Scientist: The target is a lipocalin-like domain-containing protein from Chloroflexota, or possibly one domain of it: MIPSILGKWQQPAGQAFAGLWFQFNCDGTFQAGYPEMGITSSGTYQAQEGLIEMDQTQHTLGLTGHFDGRYSIEGNMLILNLADLGTPRSDSLEGRNRRLYQKVSE

The starting minibinder is: MSLLEELLEIVKGKKEILASHLFKIAQGELAVVIVKENGKNILYAHLRDKNGVETKPVPIKSDRMVELFLKDPDEFLRAIQ

Backbone model:
Amino acid sequence: MIPSILGKWQQPAGQAFAGLWFQFNCDGTFQAGYPEMGITSSGTYQAQEGLIEMDQTQHTLGLTGHFDGRYSIEGNMLILNLADLGTPRSDSLEGRNRRLYQKVSE
Amino acid sequence: MSLLEELLEIVKGKKEILASHLFKIAQGELAVVIVKENGKNILYAHLRDKNGVETKPVPIKSDRMVELFLKDPDEFLRAIQ
């Protein structure tokens, strides 16, 4: 069984970007935000089998483009490794862009 | 004139420029300048896309964003994407 990425996920306290969140919707859209920095973004995504692709079409600073990445889900924990905009995904979940998120229960 | 020089011209007349950087990124170029205005640190960001189309400079009043940029510009870029 492959866990769903649907829902809202936020980096918890102790993470480098604590408070940064993603919301993945069943219609193939996503939203993201980083409230401490005043940044929001949105676009479309496809995620399956531990691979994710995102097309960011709106961003507070105009930083639009394509994200390639990998993910894993264990219970309420999402590990997400998105390559920098416009670069190919890495060979694994490991590396500098590996971030941990927790599912927002509310 | 480079995108960074354009941004510096737009913010000239501010009392103090604390830092600046030009990021070369897949989407184009992102110029960032931090100024001190009225005792506050303000980050200005100015993007030019691959087609040469520019955004208007965006002021950000976030101590966290300014702090991250000053500490580690590469990590700053990762945080804001």
């Amino acid at each position: 069984m492959i866990p769903s990425i649907l829902g809202k996920w936020q980096q918890p306290a102790g993470q480098a970007f604590a408070g940064l969140w993603f919301q993945f919707n069943c219609d193939g859209t996503f939203q993201a935000g980083y409230p401490e920095m005043g940044i929001t973004s949105s676009g479309t995504y496809q995620a399956q089998e531990g691979l994710i692709e995102m097309d960011q079409t709106q961003h507070t600073l105009g930083l639009t483009g394509h994200f390639d990445g990998r993910y894993s889900i264990e219970g309420n924990m999402l590990i997400l490794n998105l390559a920098d905009l416009g670069t190919p995904r890495s060979d694994s979940l490991e590396g500098r862009n590996r971030r941990l998120y927790q599912k927002v229960s509310e | 004139m480079s995108l960074l020089e354009e941004l510096l011209e737009i913010v000239k007349g501010k009392k103090e420029i604390l830092a600046s950087h030009l990021f070369k990124i897949a989407q184009g170029e992102l110029a960032v300048v931090i100024v001190k205005e009225n005792g506050k640190n303000i980050l200005y960001a100015h993007l030019r896309d691959k087609n040469g189309v520019e955004t208007k400079p965006v002021p950000i009043k976030s101590d966290r964003m300014v702090e991250l940029f000053l500490k580690d510009p590469d990590e700053f870029l990762r945080a804001i994407q």

Every structure and binding outcome here is computed, and none is measured.

The first round puts lysine in place of the binder's Gln27 and isoleucine in place of its Gln81. What do those glutamines touch?

Colleague: Both meet the target's Leu85. Gln81 also hydrogen-bonds to that residue's backbone and rests against Phe67. The pair is predicted to weaken binding. Lys27 bonds to the target's Thr64, and Ile81 adds Leu63 but cannot make a side-chain hydrogen bond, which may be the cost.

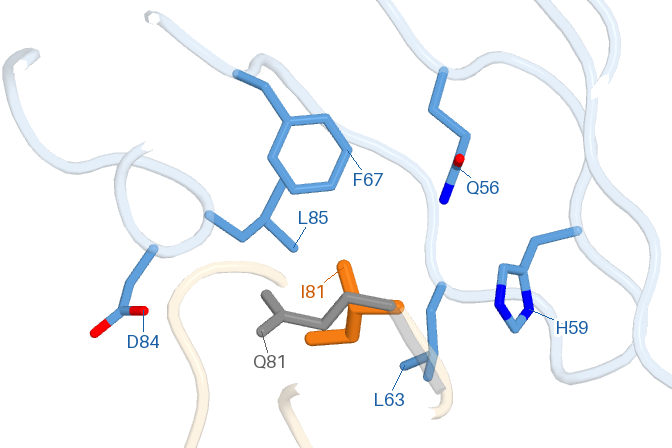
Isoleucine in place of Gln81 near the target's Leu63, Phe67 and Leu85, with the old side chain gray, the new one orange and target residues blue. Throughout, dashed lines are the polar contacts of just the one model drawn; the text counts only contacts that most of the models share.

Scientist: What about glutamate in place of Leu30 and valine in place of Arg78?

Colleague: Leu30 has no lasting contact, while Arg78 lies against the target's Phe17 and Arg96, close to the like charges of Arg96 and Arg99. This design scores below the start. Val78 keeps only Phe17, and Glu30 grazes the target's Leu61 and Leu63. A charge beside those leucines may outweigh any relief from repulsion.

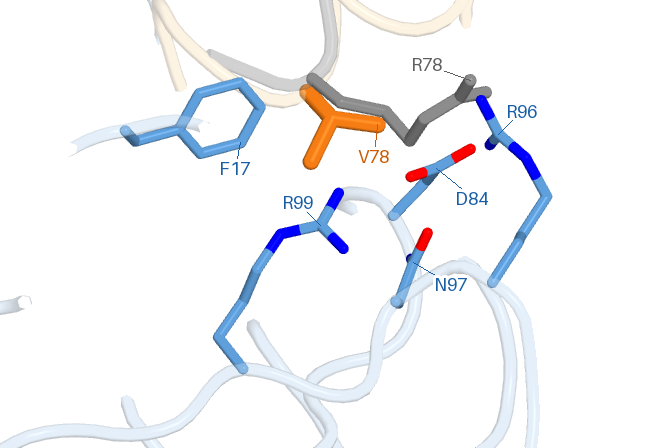
Valine in place of Arg78, with the target's Phe17, Arg96 and Arg99.

Scientist: And asparagine in place of Arg64, with methionine in place of Gln81?

Colleague: Arg64 forms a salt bridge with the target's Glu36, touches Met37 and bonds to the Ala16 backbone; Gln81 bonds to Leu85. The result is a poorer predicted binder. Asn64 retains only Glu36, through a neutral hydrogen bond, and Met81 loses both the Leu85 bond and the Phe67 contact. Either could be responsible.

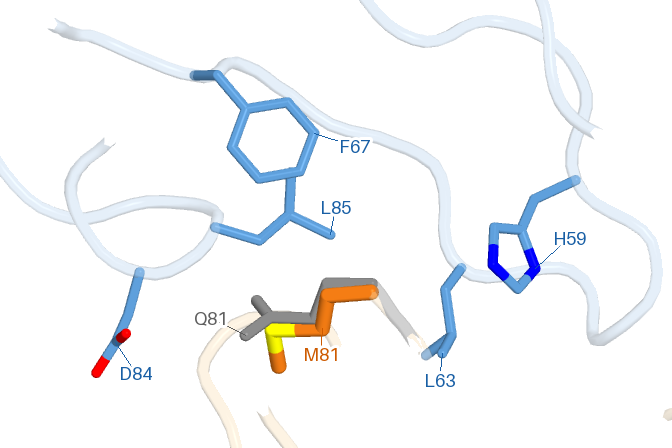
Methionine in place of Gln81, with the target's Phe67 and Leu85.

Scientist: Suppose we have tryptophan in place of Met65 and tyrosine in place of Ile80?

Colleague: Met65 sits against the target's Met37 and Ile39, and Ile80 against Leu63. The design comes out behind in the prediction. Trp65 reaches the target's Phe17, Tyr34, Glu36 and Met37, while Tyr80 meets Met37, Ile39 and Leu61. The binder's Leu68 loses Met37, so crowding is possible, but these ample contacts don't explain the result.

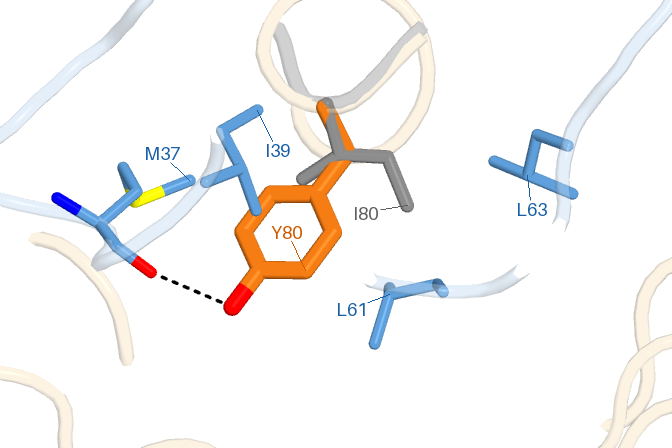
Tyrosine in place of Ile80, with the target's Met37, Ile39, Leu61 and Leu63.

Scientist: How does phenylalanine in place of Arg78 fare alongside valine in place of Ala79?

Colleague: Both original residues touch the target's Phe17, with Arg78 also against Arg96. The combination is computed to be unfavorable. Phe78 spreads over Phe17, Arg96, Asn97 and Arg99, and Val79 adds Tyr34. However, the binder's Glu75 loses Phe17 and its salt bridge to Arg99, perhaps displaced by the new side chains.

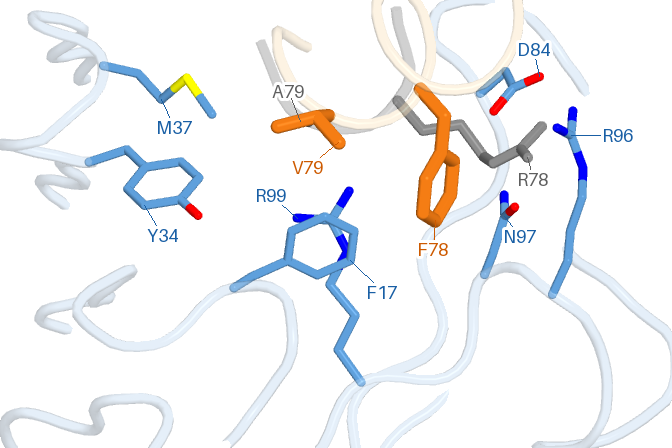
Phenylalanine in place of Arg78 and valine in place of Ala79, with the target's Phe17, Tyr34 and Arg99.

Scientist: At the same positions beside the target's Phe17, what about tryptophan in place of Arg78 and methionine in place of Ala79?

Colleague: That scores below the start, which remains the incumbent. Trp78 hydrogen-bonds to the target's Asn97 and Met79 reaches Tyr34, but the binder's Glu75 loses Phe17 and its Gln81 loses the Leu85 bond. Extra bulk on this helix may unsettle neighboring contacts.

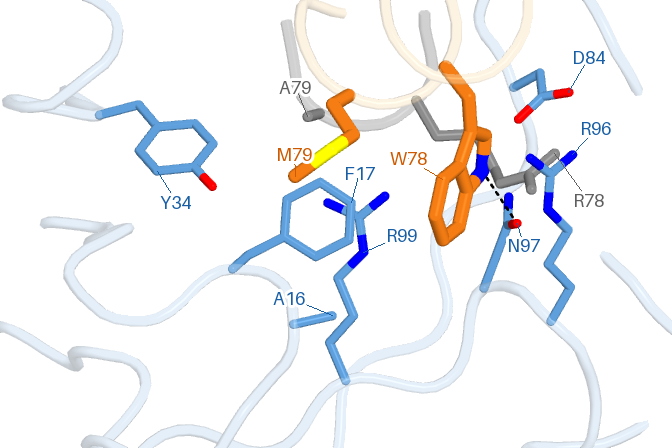
Tryptophan in place of Arg78 and methionine in place of Ala79, with the target's Phe17, Tyr34 and Asn97.

Scientist: What happens with tryptophan in place of Ala45 and glutamate in place of Arg78?

Colleague: Ala45, on a strand, touches the target's Leu61, and Arg78 sits near Arg96 and Arg99. These mutations are predicted to strengthen binding, and both enter the incumbent. Glu78 keeps Phe17, touches Asn97 and forms a salt bridge with Arg99, plausibly turning repulsion into attraction. Trp45 covers Leu61 and Leu63 and bonds to the Leu61 backbone, so the credit can't be divided.

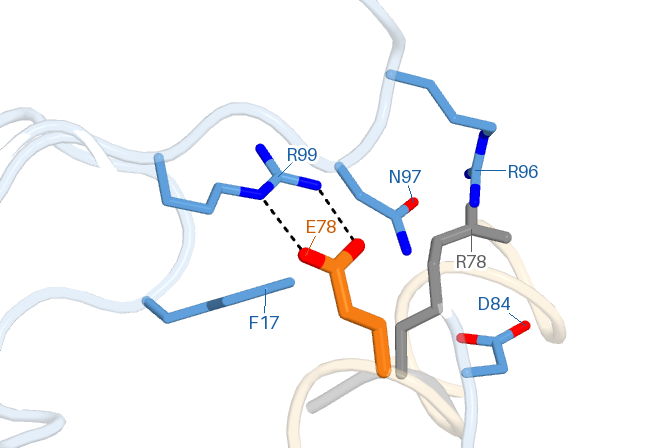
Glutamate in place of Arg78, with the target's Phe17, Arg96, Asn97 and Arg99.

Scientist: From there, how about leucine in place of Gln27 and leucine in place of Ala79?

Colleague: Gln27 now bonds to the target's backbone at Gly62 and Thr64, and Ala79 nestles against Phe17 and Tyr34. The mutant scores far below the incumbent and cannot be placed reliably on the target. Its contacts are therefore unknown, though leucine cannot make Gln27's bonds and may be too large at 79.

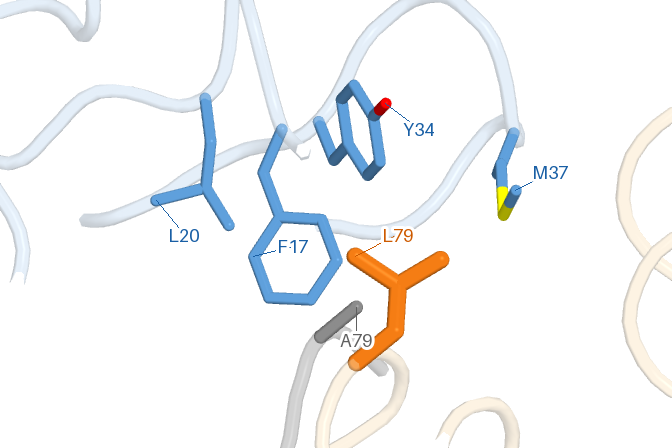
Leucine in place of Ala79, with the target's Phe17, Tyr34 and Met37.

Scientist: And serine in place of Ala26, with tryptophan in place of Glu78?

Colleague: Ala26 touches the target's Gly86, and Glu78 pairs with Arg99. This is a much poorer predicted binder. Ser26 keeps Gly86 and adds a bond to the Leu85 backbone. Trp78 contacts the target's Phe17, Leu20, Asn97 and Arg99 but offers no negative charge, suggesting that broad contact is no substitute for that salt bridge.

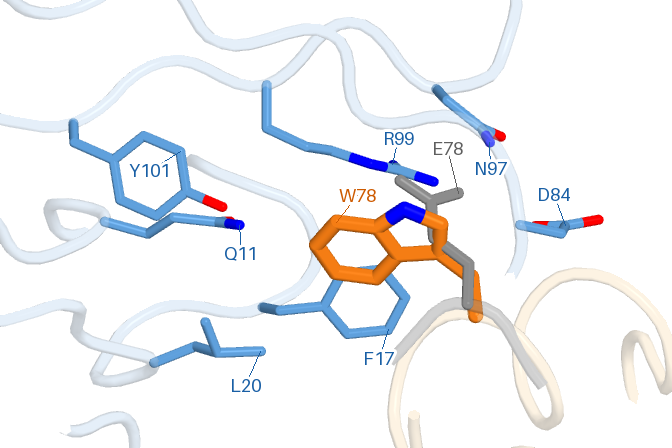
Tryptophan in place of Glu78, with the target's Phe17, Leu20, Asn97 and Arg99.

Scientist: What of lysine in place of Ala26 and glycine in place of Asp72?

Colleague: Ala26 rests on the target's Gly86, while Asp72 forms a salt bridge with Arg96. The design falls far behind in the prediction. Lys26 still meets Gly86, but Gly72 makes no stable contact. Losing an acid beside the target's arginines probably hurts, and glycine may also loosen the binder's loop.

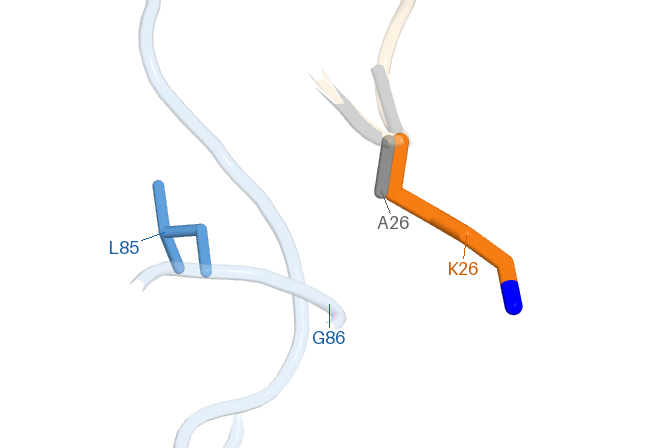
Lysine in place of Ala26, with the target's Leu85 and Gly86.

Scientist: How about tyrosine in place of Asp74 and leucine in place of Gln81?

Colleague: Asp74 only brushes the target's Arg96. Gln81 lies against Phe67, Asp84 and Leu85, and now hydrogen-bonds to Asp84. The pair is computed to be strongly unfavorable. Tyr74 makes only glancing contacts. Leu81 keeps Phe67 but leaves Asp84 and Leu85, and its backbone bond moves from the target's Gln56 to His59. The binder's tail seems to need a polar anchor.

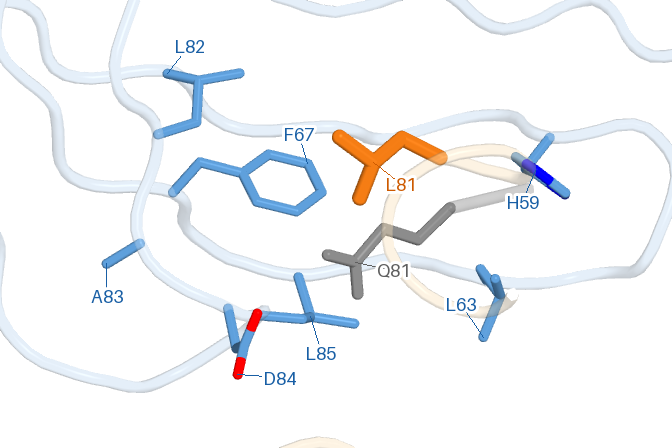
Leucine in place of Gln81, with the target's His59, Phe67, Asp84 and Leu85.

Scientist: And glycine in place of Leu47, with phenylalanine in place of Gln81?

Colleague: Leu47 lies against the target's Gly62 and Leu63, and Gln81 holds Asp84. This is predicted to weaken binding greatly, and no trustworthy bound arrangement emerges. Glycine removes a hydrophobic side chain and could destabilize the binder's strand, while phenylalanine lacks glutamine's amide. Both explanations are conjecture.

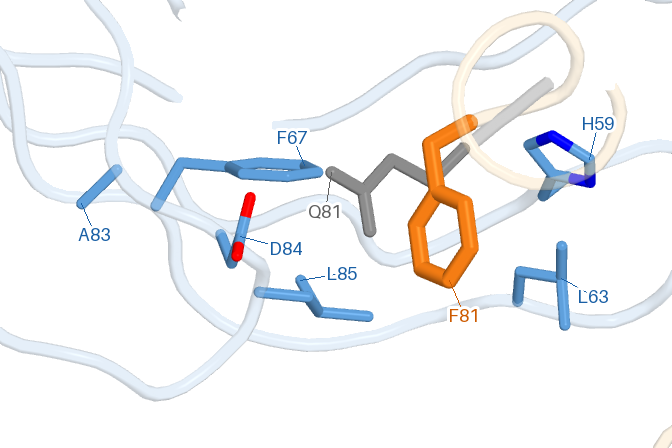
Phenylalanine in place of Gln81, with the target's Phe67, Asp84 and Leu85.

Scientist: What about glutamate in place of the binder's Lys61 and methionine in place of its Leu68?

Colleague: Lys61 has no persistent contact, and Leu68 touches the target's Met37. The design comes out ahead in the prediction and becomes the incumbent. Met68 meets both Met37 and Phe17, perhaps because its flexible chain fits well between them. Glu61 makes no persistent contact either, though its charge could act at a distance.

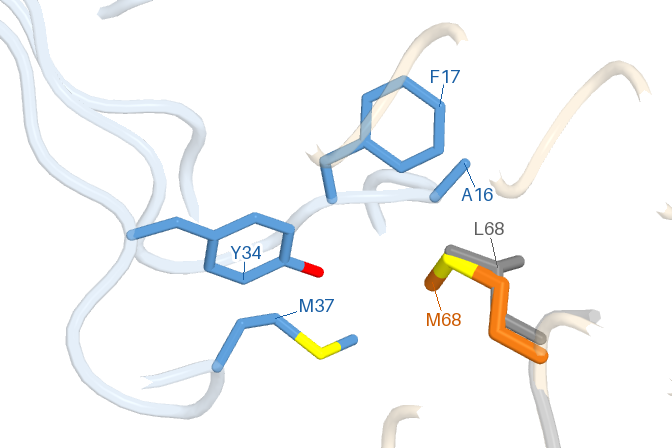
Methionine in place of Leu68, with the target's Phe17 and Met37.

Scientist: Then what does leucine in place of Met68 do, together with glutamate in place of Pro73?

Colleague: Met68 touches the target's Phe17 and Met37, while Pro73 has no regular partner. This scores below the incumbent. Leu68 reaches the same residues and Glu73 stays clear, so the contacts give no explanation. Methionine may fit more closely, or proline may help start the binder's helix.

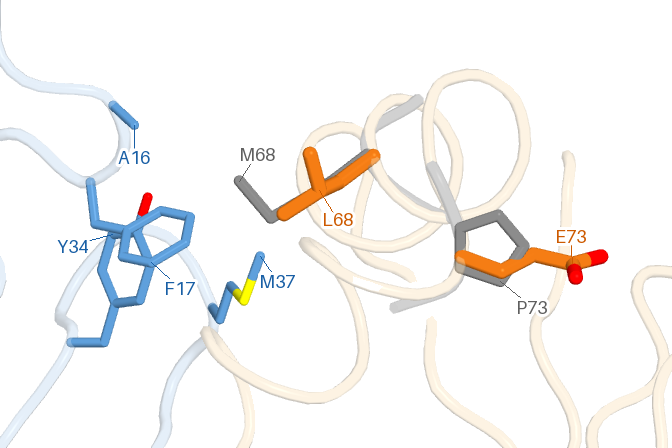
Leucine in place of Met68, with the target's Phe17 and Met37.

Scientist: How about alanine in place of Trp45 and glutamate in place of Leu70?

Colleague: Trp45 covers the target's Leu61 and Leu63 and bonds to the Leu61 backbone; Leu70 has no settled contact. The outcome is a poorer predicted binder. Ala45 keeps only a contact with Leu61, and Glu70 gains none. The cost could come from the missing ring or from disturbing the binder's own helix at 70.

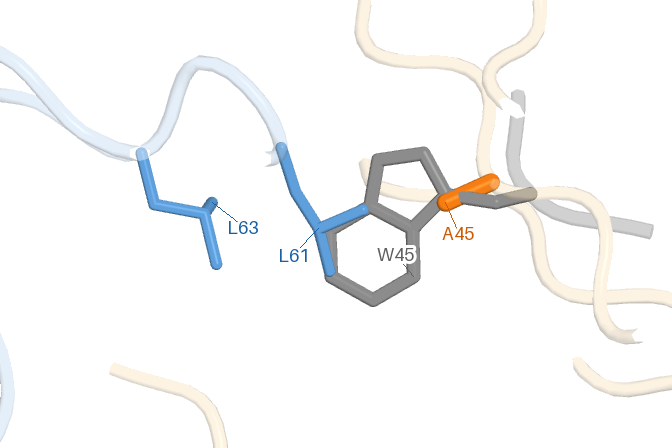
Alanine in place of Trp45, with the target's Leu61 and Leu63.

Scientist: And alanine in place of Trp45, with asparagine in place of Glu78?

Colleague: Trp45 sits on the target's two leucines, and Glu78 pairs with Arg99. Together the mutations are computed to be unfavorable. Ala45 again touches only Leu61. Asn78 hydrogen-bonds to Asn97 and Arg99, but the binder's Asp72 loses its bridge to Arg96 and its Gln81 loses the Asp84 bond. A neutral amide probably serves these arginines less well than an acid.

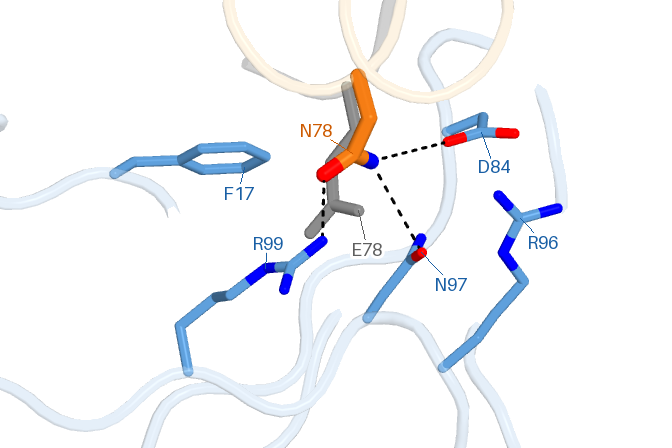
Asparagine in place of Glu78, with the target's Phe17, Arg96, Asn97 and Arg99.

Scientist: What about alanine in place of Trp45, with valine in place of Pro57?

Colleague: Trp45 still covers the target's Leu61 and Leu63, while Pro57 has no consistent contact. This is a better predicted binder, and both mutations carry forward. Ala45 only skims Leu61 and Val57 stays off the target, but the binder's Leu43 and Lys56 now meet Leu61, and its Leu30 meets Leu63. Valine suits a strand better than proline does, so it may reposition the sheet. The tryptophan appears dispensable in this setting.

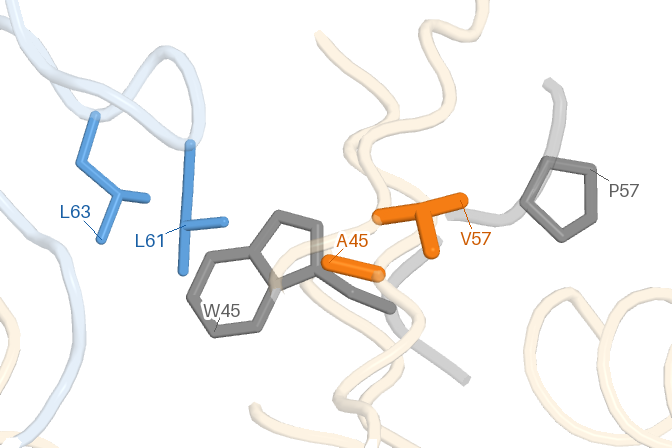
Alanine in place of Trp45 and valine in place of Pro57, with the target's Leu61 and Leu63.

Scientist: And glutamate in place of Lys56, with aspartate in place of Glu75?

Colleague: Lys56 lies along the target's Leu61, and Glu75 touches Phe17 and pairs with Arg99. The design scores far below the incumbent. Asp75 keeps Phe17 and bridges to both Arg96 and Arg99, but Glu56 leaves the target. The binder's Leu30 also loses Leu63, and its Gln27 loses the bonds to Gly62 and Thr64. Disruption along that target loop may outweigh the added bridge.

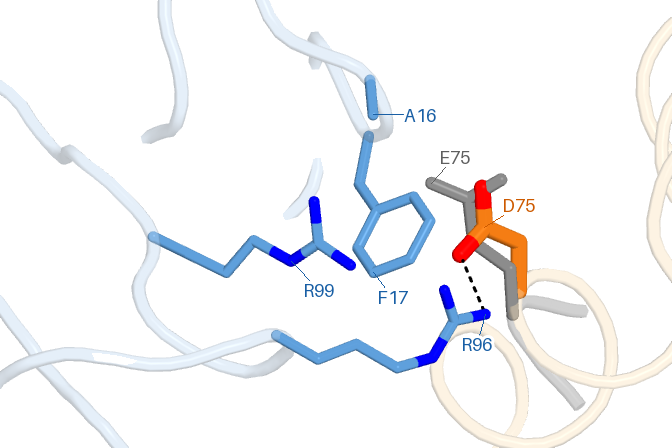
Aspartate in place of Glu75, with the target's Phe17, Arg96 and Arg99.

Scientist: Which design is best overall?

Colleague: The one carrying Val57, Glu61, Met68 and Glu78, with alanine restored at 45. It is a far better predicted binder than the start, with a confidently modelled interface: MSLLEELLEIVKGKKEILASHLFKIAQGELAVVIVKENGKNILYAHLRDKNGVETKVVPIESDRMVEMFLKDPDEFLEAIQ

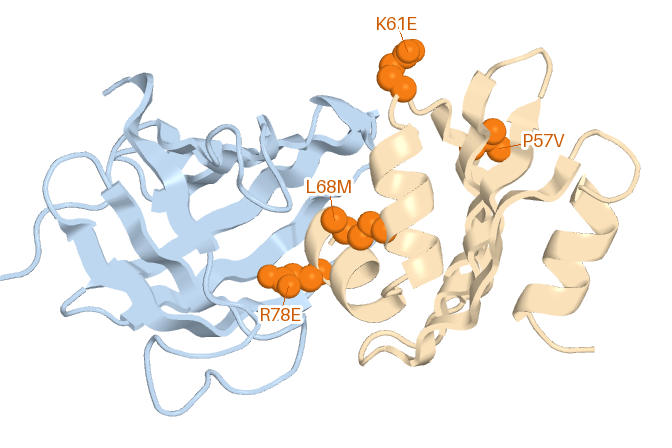
The final complex, with the target pale blue, the binder pale orange and side chains that differ from the start as orange spheres.

Scientist: What does this target want from a binder?

Colleague: The predictions favor acids at binder positions 72, 75 and 78, facing the target's Arg96 and Arg99, and arginine at 64, facing Glu36. Around the target's Phe17, Tyr34, Met37 and Ile39, they favor hydrophobic side chains: Ile60, Met65, Met68, Phe76, a small Ala79 and Ile80. The target's Leu61 and Leu63 suit the binder's Leu30, Leu43, Leu47 and the long chain of Lys56, with valine at 57 perhaps shaping the strand. Glutamines at 27 and 81 supply hydrogen bonds, to the target's Gly62 and Thr64 and to Asp84 respectively.

Since the mutations come in pairs, individual preferences are inferences. Still, the predictions argue against positive or neutral residues at 78, extra bulk at 79, hydrophobic replacements for those glutamines and acids beside the target's Leu61 and Leu63.